A minibinder against a Lysinibacillus oxidoreductase

The target was an NAD(P)-dependent oxidoreductase from Lysinibacillus, possibly a single domain of the full protein.

Target sequence: MNRKLGFIGLGNMGLPMSINLLKANYEVYGFDTNAKAVELFTEAGGIGLESAKDVAKQCDVVMTSLPTPQIVEMVYLSEEGIIHHAKKGALLIDFSTVNPDLNDSLHKEASTLGLRYLGAPVSGGVIGAVNATLTIMVGGDKDDYDSASEIFGIVGKKSII

Starting binder, 77 residues: EGRHVVVVRARVDDDDDDVEEVVFEFDGRDPDDFRYLWREVQRLFQRFFDDDNRGEFLREFRRFARDYARLDLRRES

Predicted structure:
Amino acid sequence: MNRKLGFIGLGNMGLPMSINLLKANYEVYGFDTNAKAVELFTEAGGIGLESAKDVAKQCDVVMTSLPTPQIVEMVYLSEEGIIHHAKKGALLIDFSTVNPDLNDSLHKEASTLGLRYLGAPVSGGVIGAVNATLTIMVGGDKDDYDSASEIFGIVGKKSII
Amino acid sequence: EGRHVVVVRARVDDDDDDVEEVVFEFDGRDPDDFRYLWREVQRLFQRFFDDDNRGEFLREFRRFARDYARLDLRRES
């Protein structure tokens, strides 16, 4: 069964990453507060939604690429945060750069709610995101990493189609 | 409970689609080892944030991984 992918944060890194997932024939739902970013995402074949909460409700895997740890914390852990609205058993993957303490908190809070979480900061800049040549550091439960390895191969390795 | 990993995935060569993974596995009940590794790998990772340094990153990361393994061997009885 094909998993529905969500991508929250369609900025300089997130948009090209999400487009590479679209090019690999995934169904991707996206949100960004910048309407132009959502427009570019839908022009590439993505499905734009109106909130991070809507992405979380719709998708089996929810990815985030956000500019600051403070925004990551808000998007995940606030009362409207995605951990409170994600589907049961959903996998959450954050590509943002966060410190170990926030990463541990996100993993713990998600696990408490029956969700799965991987921290996956990337390196390679915007060019790496566009070319799907990002270097990725992934931390979390081994079974969760194994279940997402195809996604990491698309984002960090050019060529699937 | 459960096993945790830190995996670094990097493309080995600009002309080659091969990806190298280096995997550290942890007992999920020992957070100090995970936090130490995450912090140190993240520092190394961000030092090479620019994409053209992947080969140098891999060499530095392999050196770090070798040194980390040597520390673990000193702890074994």

The site centred on a target strand running from I136 to D141. It was flanked by helical residues, including P100, N103, K142, Y145 and F152, and by loops bearing P121 to S123, T133 to T135 and G156 to S159. The binder's first strand paired with the target strand through backbone hydrogen bonds, while its first helix lay over M137 and its neighbours. Below, residues numbered up to 77 are the binder's, and higher numbers are the target's.

All structures and binding outcomes here were predicted by computer, not measured. Each mutant was made from the incumbent, the best design up to that point, and compared with it.

1. The edit D51N removed the charge from a binder loop residue that grazed the target's G124 and G128. Given this edit, the binder was predicted to bind about as well as before. N51 rested against G124, while elsewhere V5 lost touch with Y145. The charge at this peripheral position apparently mattered little, and the starting design remained the incumbent.

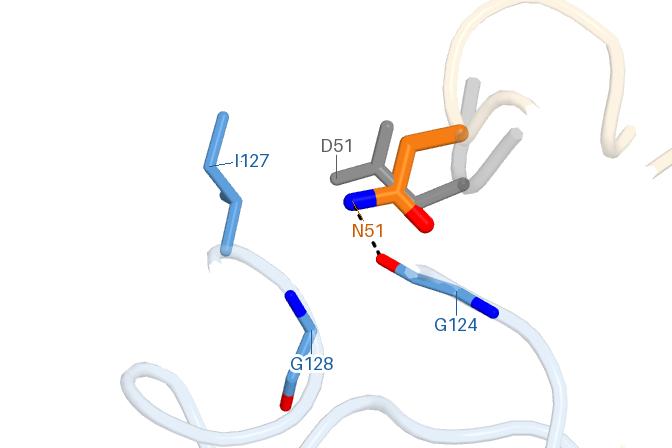
D51N near the target's G124, I127 and G128, with the old side chain gray, the new one orange and target residues blue. These views use one predicted model apiece and draw its polar contacts as dashes; the text counts only contacts that most of the models share.

2. V7P and D17G came together. In the first strand, V7 shared backbone hydrogen bonding with the target's V138 and leaned on Y145; the loop residue D17 only skimmed K157 to S159. When the pair was introduced, predicted binding weakened. The mutant could not be placed reliably, so its contacts were unknown. Proline lacks the amide hydrogen used in strand pairing, making V7P the likelier cause, though the edits were not separated.

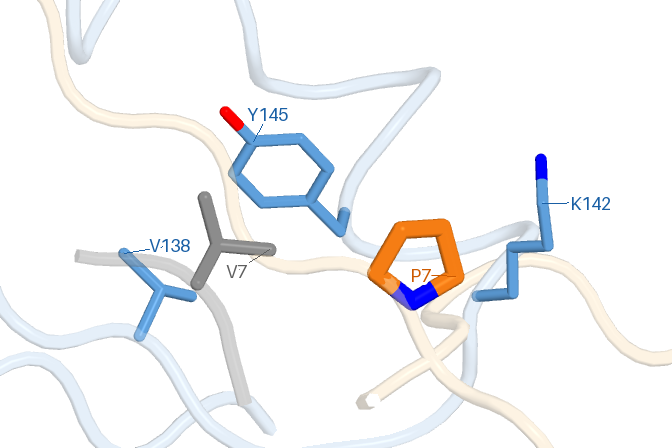
V7P beside the target's V138, K142 and Y145, with the mutant laid onto the earlier design's pose.

3. V6I was combined with Q42F. V6, in the first strand, lay against the target's M137, as did Q42 in the first helix, which also hydrogen-bonded to the backbone of V98. This mutant was a far better predicted binder and became the incumbent, carrying both edits forward. I6 made only glancing contacts, whereas F42 settled against T97 and P100; elsewhere, D17 gained a salt bridge to K157. An aromatic ring against proline plausibly outweighed the lost hydrogen bond, but neither edit was tested alone.

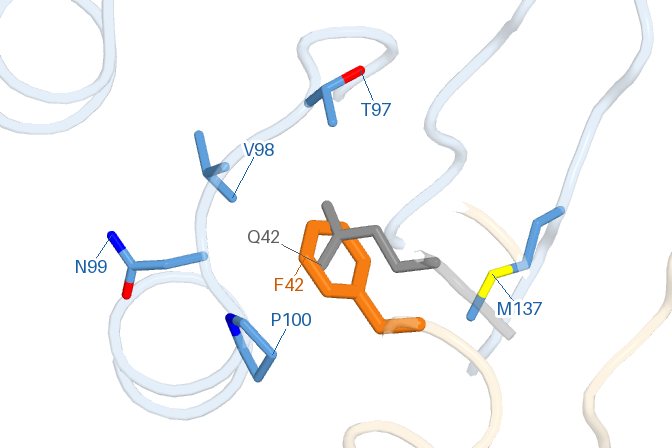
Q42F among the target's T97, V98, N99, P100 and M137.

4. A10L enlarged a first-strand residue that sat against the target's T135. With this edit, the modelled interaction was undermined. Despite its size, L10 hardly reached T135, and the binder's R35 and W38 lost contact with D104 and V138, respectively. The space probably suited a small side chain better.

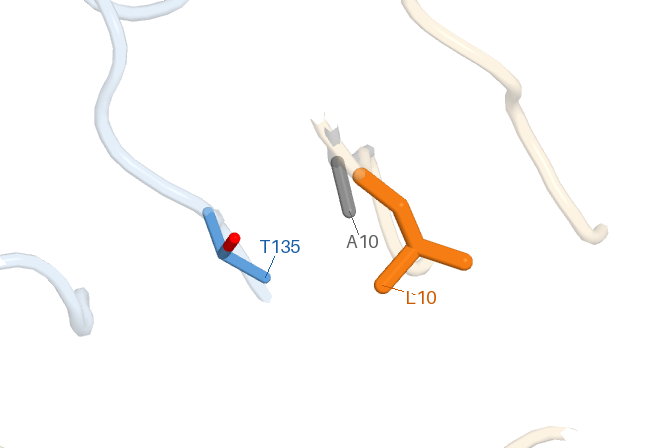
A10L next to the target's T135.

5. R3Y was paired with F42L. R3, at the start of the first strand, met the target's K142 through both backbone bonding and packing, while F42 covered T97 and P100. Predicted affinity fell steeply. Y3 kept only the backbone bond, and its neighbour H4 let go of D141. L42 touched P100, N103 and M137 but not T97, and W38 left P100. With two regions disturbed, either edit could have been responsible.

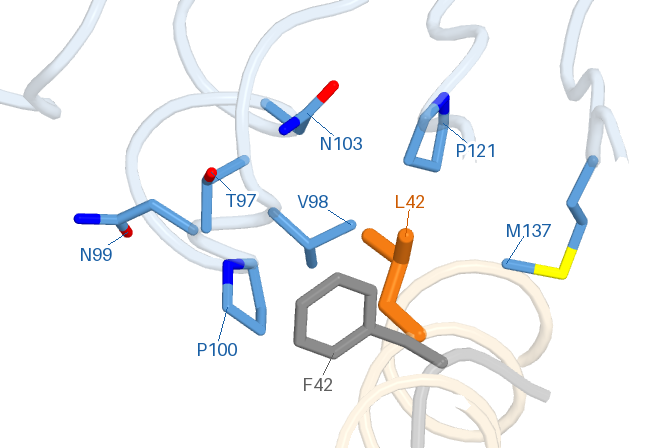
F42L with target residues T97 to P100, N103, P121 and M137.

6. E20V replaced a second-strand glutamate that just brushed the target's S159. The computed effect was strongly unfavorable for binding. V20 had no lasting target contact, and H4 and F34 lost packing against D141 and G140, respectively. These modest changes did not readily explain so large a loss.

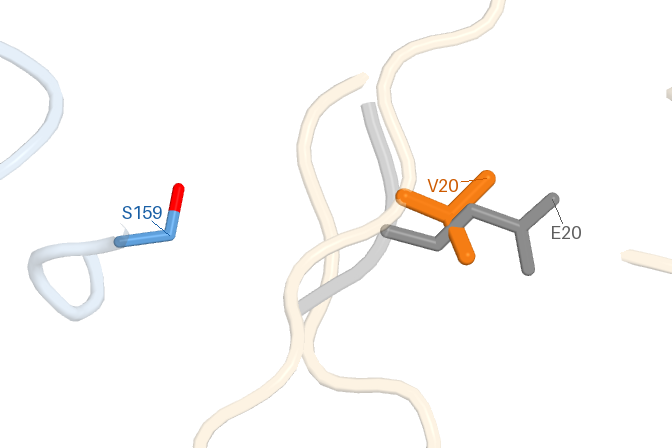
E20V near the target's S159.

7. A10R put a long, charged side chain in place of the alanine against the target's T135. So edited, the binder was expected to bind far worse. R10 still touched T135, but the binder's F57 no longer did, and the salt bridge from D17 to K157 disappeared. Taken with A10L, this suggested that larger residues crowded the area, whether charged or not.

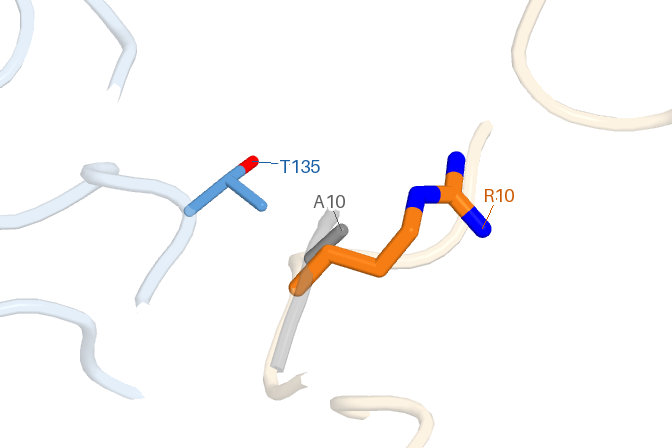
A10R next to the target's T135.

8. E21F exchanged the second-strand glutamate that hydrogen-bonded to the target's Y145 for an aromatic residue. On its introduction, predicted binding was greatly weakened. F21 found no stable partner, and the contacts from H4 to D141 and from D17 to K157 were lost. A carboxylate can accept a hydrogen bond from a tyrosine hydroxyl, and the phenyl ring apparently offered nothing in its place.

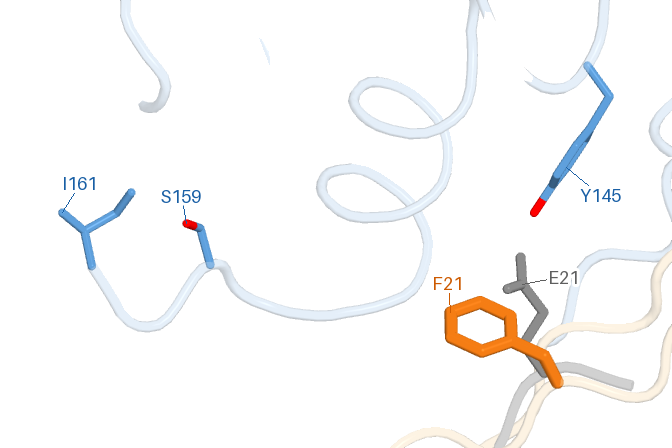
E21F with the target's Y145, S159 and I161.

9. V7M lengthened the first-strand residue that paired with the target's V138 and leaned on Y145. The mutant was a worse predicted binder than the incumbent. M7 preserved both contacts and added packing against V138, while R9 shifted from F152 toward G156. Valine's branched side chain favors strand geometry, and the flexible methionine may have fitted less well despite touching more.

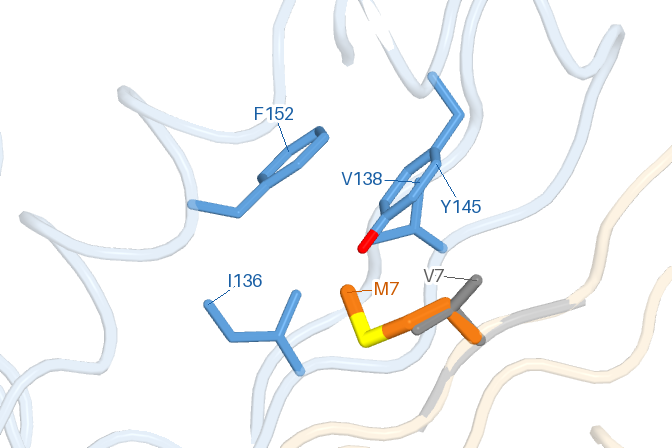
V7M among the target's I136, V138, Y145 and F152.

10. R54Q placed a shorter, neutral residue at a binder loop position where arginine had scarcely reached the target's T135. The modelled interaction was greatly reinforced, and this mutant became the incumbent. Q54 nestled against T135, probably a better fit for that small polar residue than a long cation. The gain came despite the loss of D17's salt bridge to K157 and F49's backbone hydrogen bond to S123, suggesting that neither was essential.

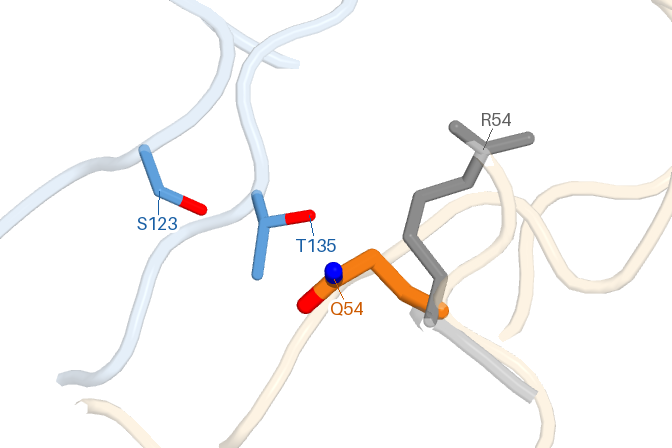
R54Q near the target's S123 and T135.

11. W38Y was made with D50L. From the first helix, W38 spanned the target's P100, N103, G119, P121 and M137 to G139; the loop residue D50 had no regular partner. Predicted affinity fell. Y38 no longer reached G119, P121 or V138, V8 lost M137, and L50 stayed clear of the target. Tyrosine probably underfilled the space taken by the indole, although D50L may have contributed.

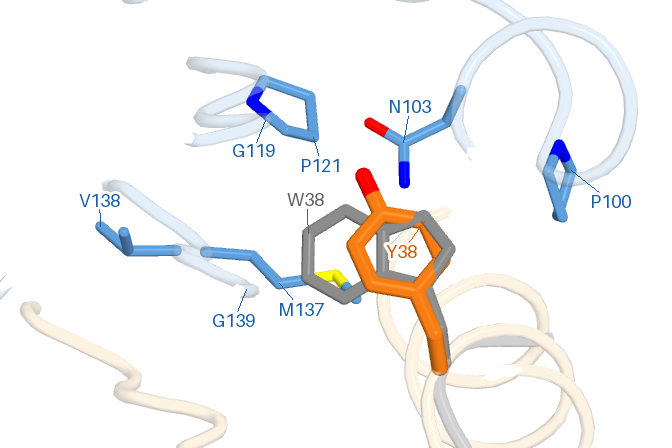
W38Y among the target's P100, N103, G119, P121 and M137 to G139.

12. E21F was tried again, now alongside the incumbent's Q54, replacing the glutamate bonded to the target's Y145. Its predicted effect was highly unfavorable. F21 again made no lasting contact, and H4, F34 and W38 each lost some packing. The same result in two backgrounds strengthened the case for a hydrogen-bond acceptor here.

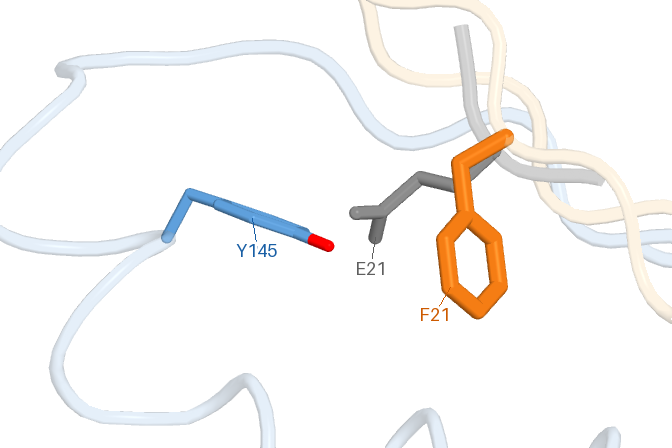
E21F beside the target's Y145.

13. R9Q was combined with D50L. R9, in the first strand, paired through its backbone with the target's I136, while D50 had no consistent contact. With both edits, the binder was expected to bind worse. Q9 kept the pairing, hydrogen-bonded to the backbones of F152 and G156, and lay against F152 and K157; L50 remained unengaged. The added contacts left the decline unexplained, though an exposed leucine in a loop could have been a liability.

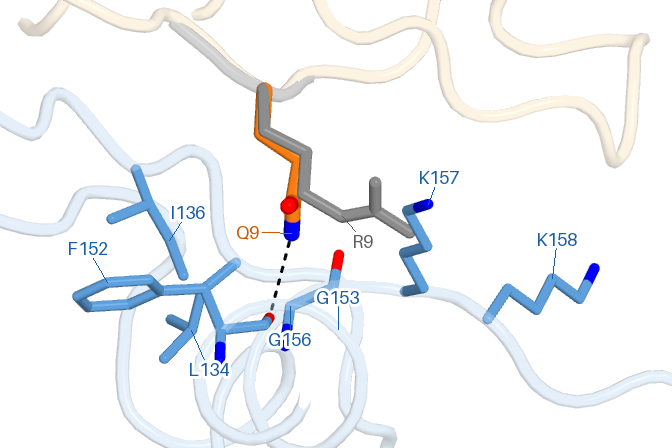
R9Q with the target's L134, I136, F152, G153 and G156 to K158.

14. V5S altered a first-strand residue that paired with the target's G140 and rested on K142 and Y145. When serine was introduced, modelled binding weakened sharply. S5 retained G140 and K142 but lost Y145, and R3 and H4 lost their packing on K142 and D141. Valine's nonpolar bulk probably steadied this end of the strand in a way that a small polar residue could not.

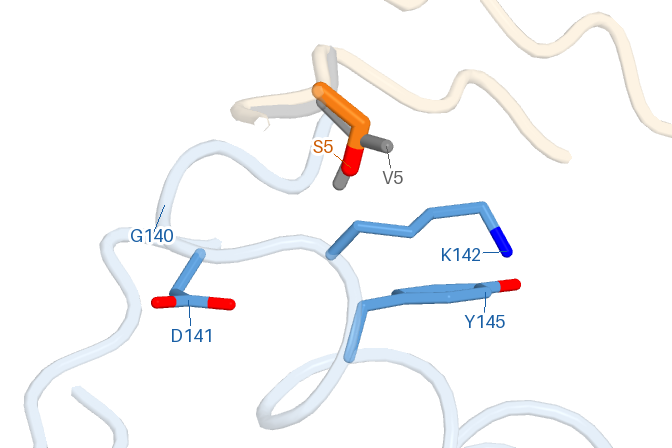
V5S beside the target's G140, D141, K142 and Y145.

15. V8P replaced a valine in the middle of the first strand that lay on the target's M137. The mutant was a much poorer predicted binder than the incumbent. P8 only grazed I136 and M137. Besides giving up hydrophobic contact, proline probably distorted the strand between two of its pairing residues, V7 and R9.

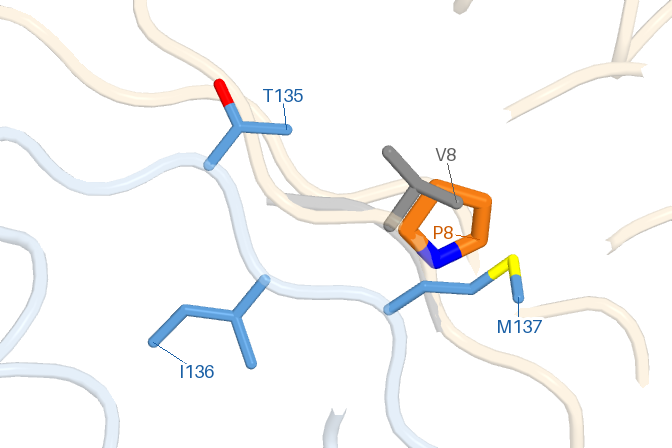
V8P with the target's T135, I136 and M137.

16. V19L accompanied W38Y. V19, in the second strand, touched the target's K158, and W38 covered the broad patch around P100, P121 and M137. Together the edits severely undermined the computed interaction. L19 met G156 and K157 instead of K158. Y38 again missed G119, P121 and V138, and V8 again lost M137. The recurring pattern pointed to a need for tryptophan, though W38Y was never tested alone.

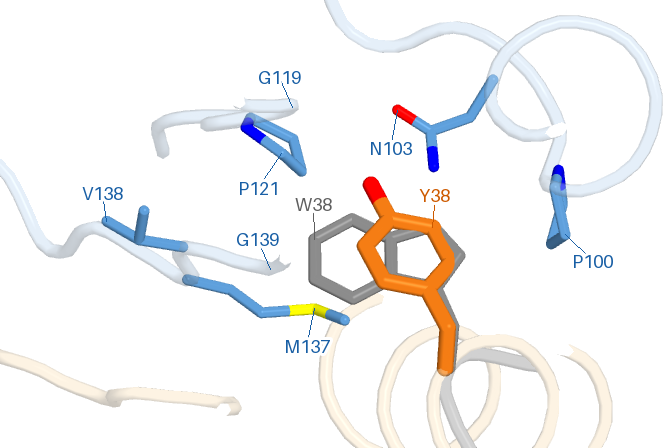
W38Y with the target's P100, N103, G119, P121 and M137 to G139.

17. R3N and V5A shortened two first-strand residues. R3 lay along the target's K142, and V5 against K142 and Y145. Predicted affinity dropped a long way. Both positions kept their backbone hydrogen bonds, but N3 stopped packing on K142 and A5 lost Y145. The resemblance to V5S suggested that position 5 needed bulk as well as nonpolar character, although the share due to R3N was unknown.

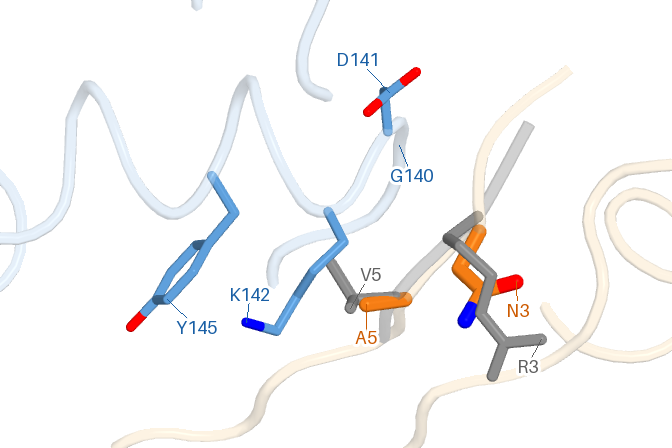
V5A and R3N near the target's G140, D141, K142 and Y145.

18. R9Q was paired with V41L. R9 bonded to the backbone of the target's I136, and V41, in the first helix, sat on M137. The modelled effect on binding was markedly unfavorable. Q9 added hydrogen bonds to the backbones of F152 and G156, and L41 still met M137, but F34, R35 and W38 each lost a contact. The larger leucine may have nudged the helix out of place.

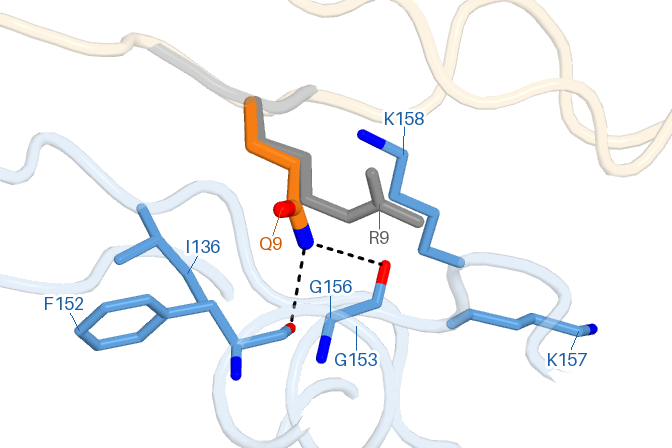
R9Q with the target's I136, F152, G153 and G156 to K158.

19. R9Q was made alone, at the position paired with the target's I136. Given only this edit, the binder was predicted to bind about as well as the incumbent, which stayed in place. Q9 kept the pairing, packed against I136 and F152, and hydrogen-bonded to the backbone of F152. Since glutamine was tolerated by itself, the losses in mutants 13 and 18 probably arose from D50L and V41L, alone or in combination with it.

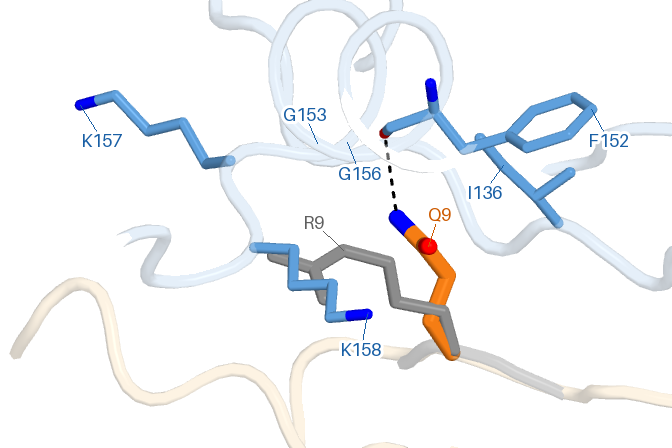
R9Q alone, near the target's I136, F152, G153 and G156 to K158.

The best design overall was mutant 10, carrying V6I, Q42F and R54Q. It had a confidently modelled interface and was predicted to bind far better than the starting design.

Final binder: EGRHVIVVRARVDDDDDDVEEVVFEFDGRDPDDFRYLWREVFRLFQRFFDDDNQGEFLREFRRFARDYARLDLRRES

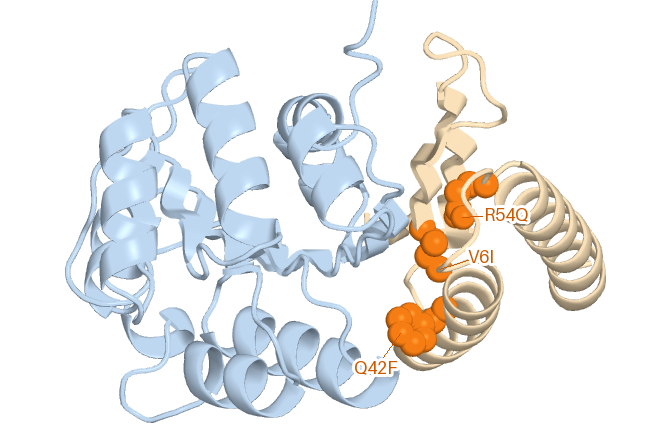
The whole final complex, with the target pale blue, the binder pale orange and side chains that differ from the start as orange spheres.

Against this target, the predictions favored an unbroken strand in which binder positions 3, 5, 7 and 9 paired with the target's K142, G140, V138 and I136. Valine suited positions 5 and 7, against Y145, and position 8, against M137. Position 9 accepted arginine or glutamine. Near the target's T135, alanine was preferred at 10 and glutamine at 54. The second strand did best with glutamate at 21, bonded to Y145, and, for less clear reasons, at 20.

On the helix, the predictions favored large aromatic residues over the surface around the target's P100, P121 and M137: tryptophan at 38 and phenylalanine at 42, with a compact valine at 41. Those three preferences rested on paired edits, while the packing by F34, F45, F49 and F57 went untested. The predictions argued against proline in the pairing strand, a smaller residue at 5, a longer one at 7 or 10, phenylalanine at 21 and, more tentatively, leucine at 50. Extra contacts alone did not ensure better predicted binding.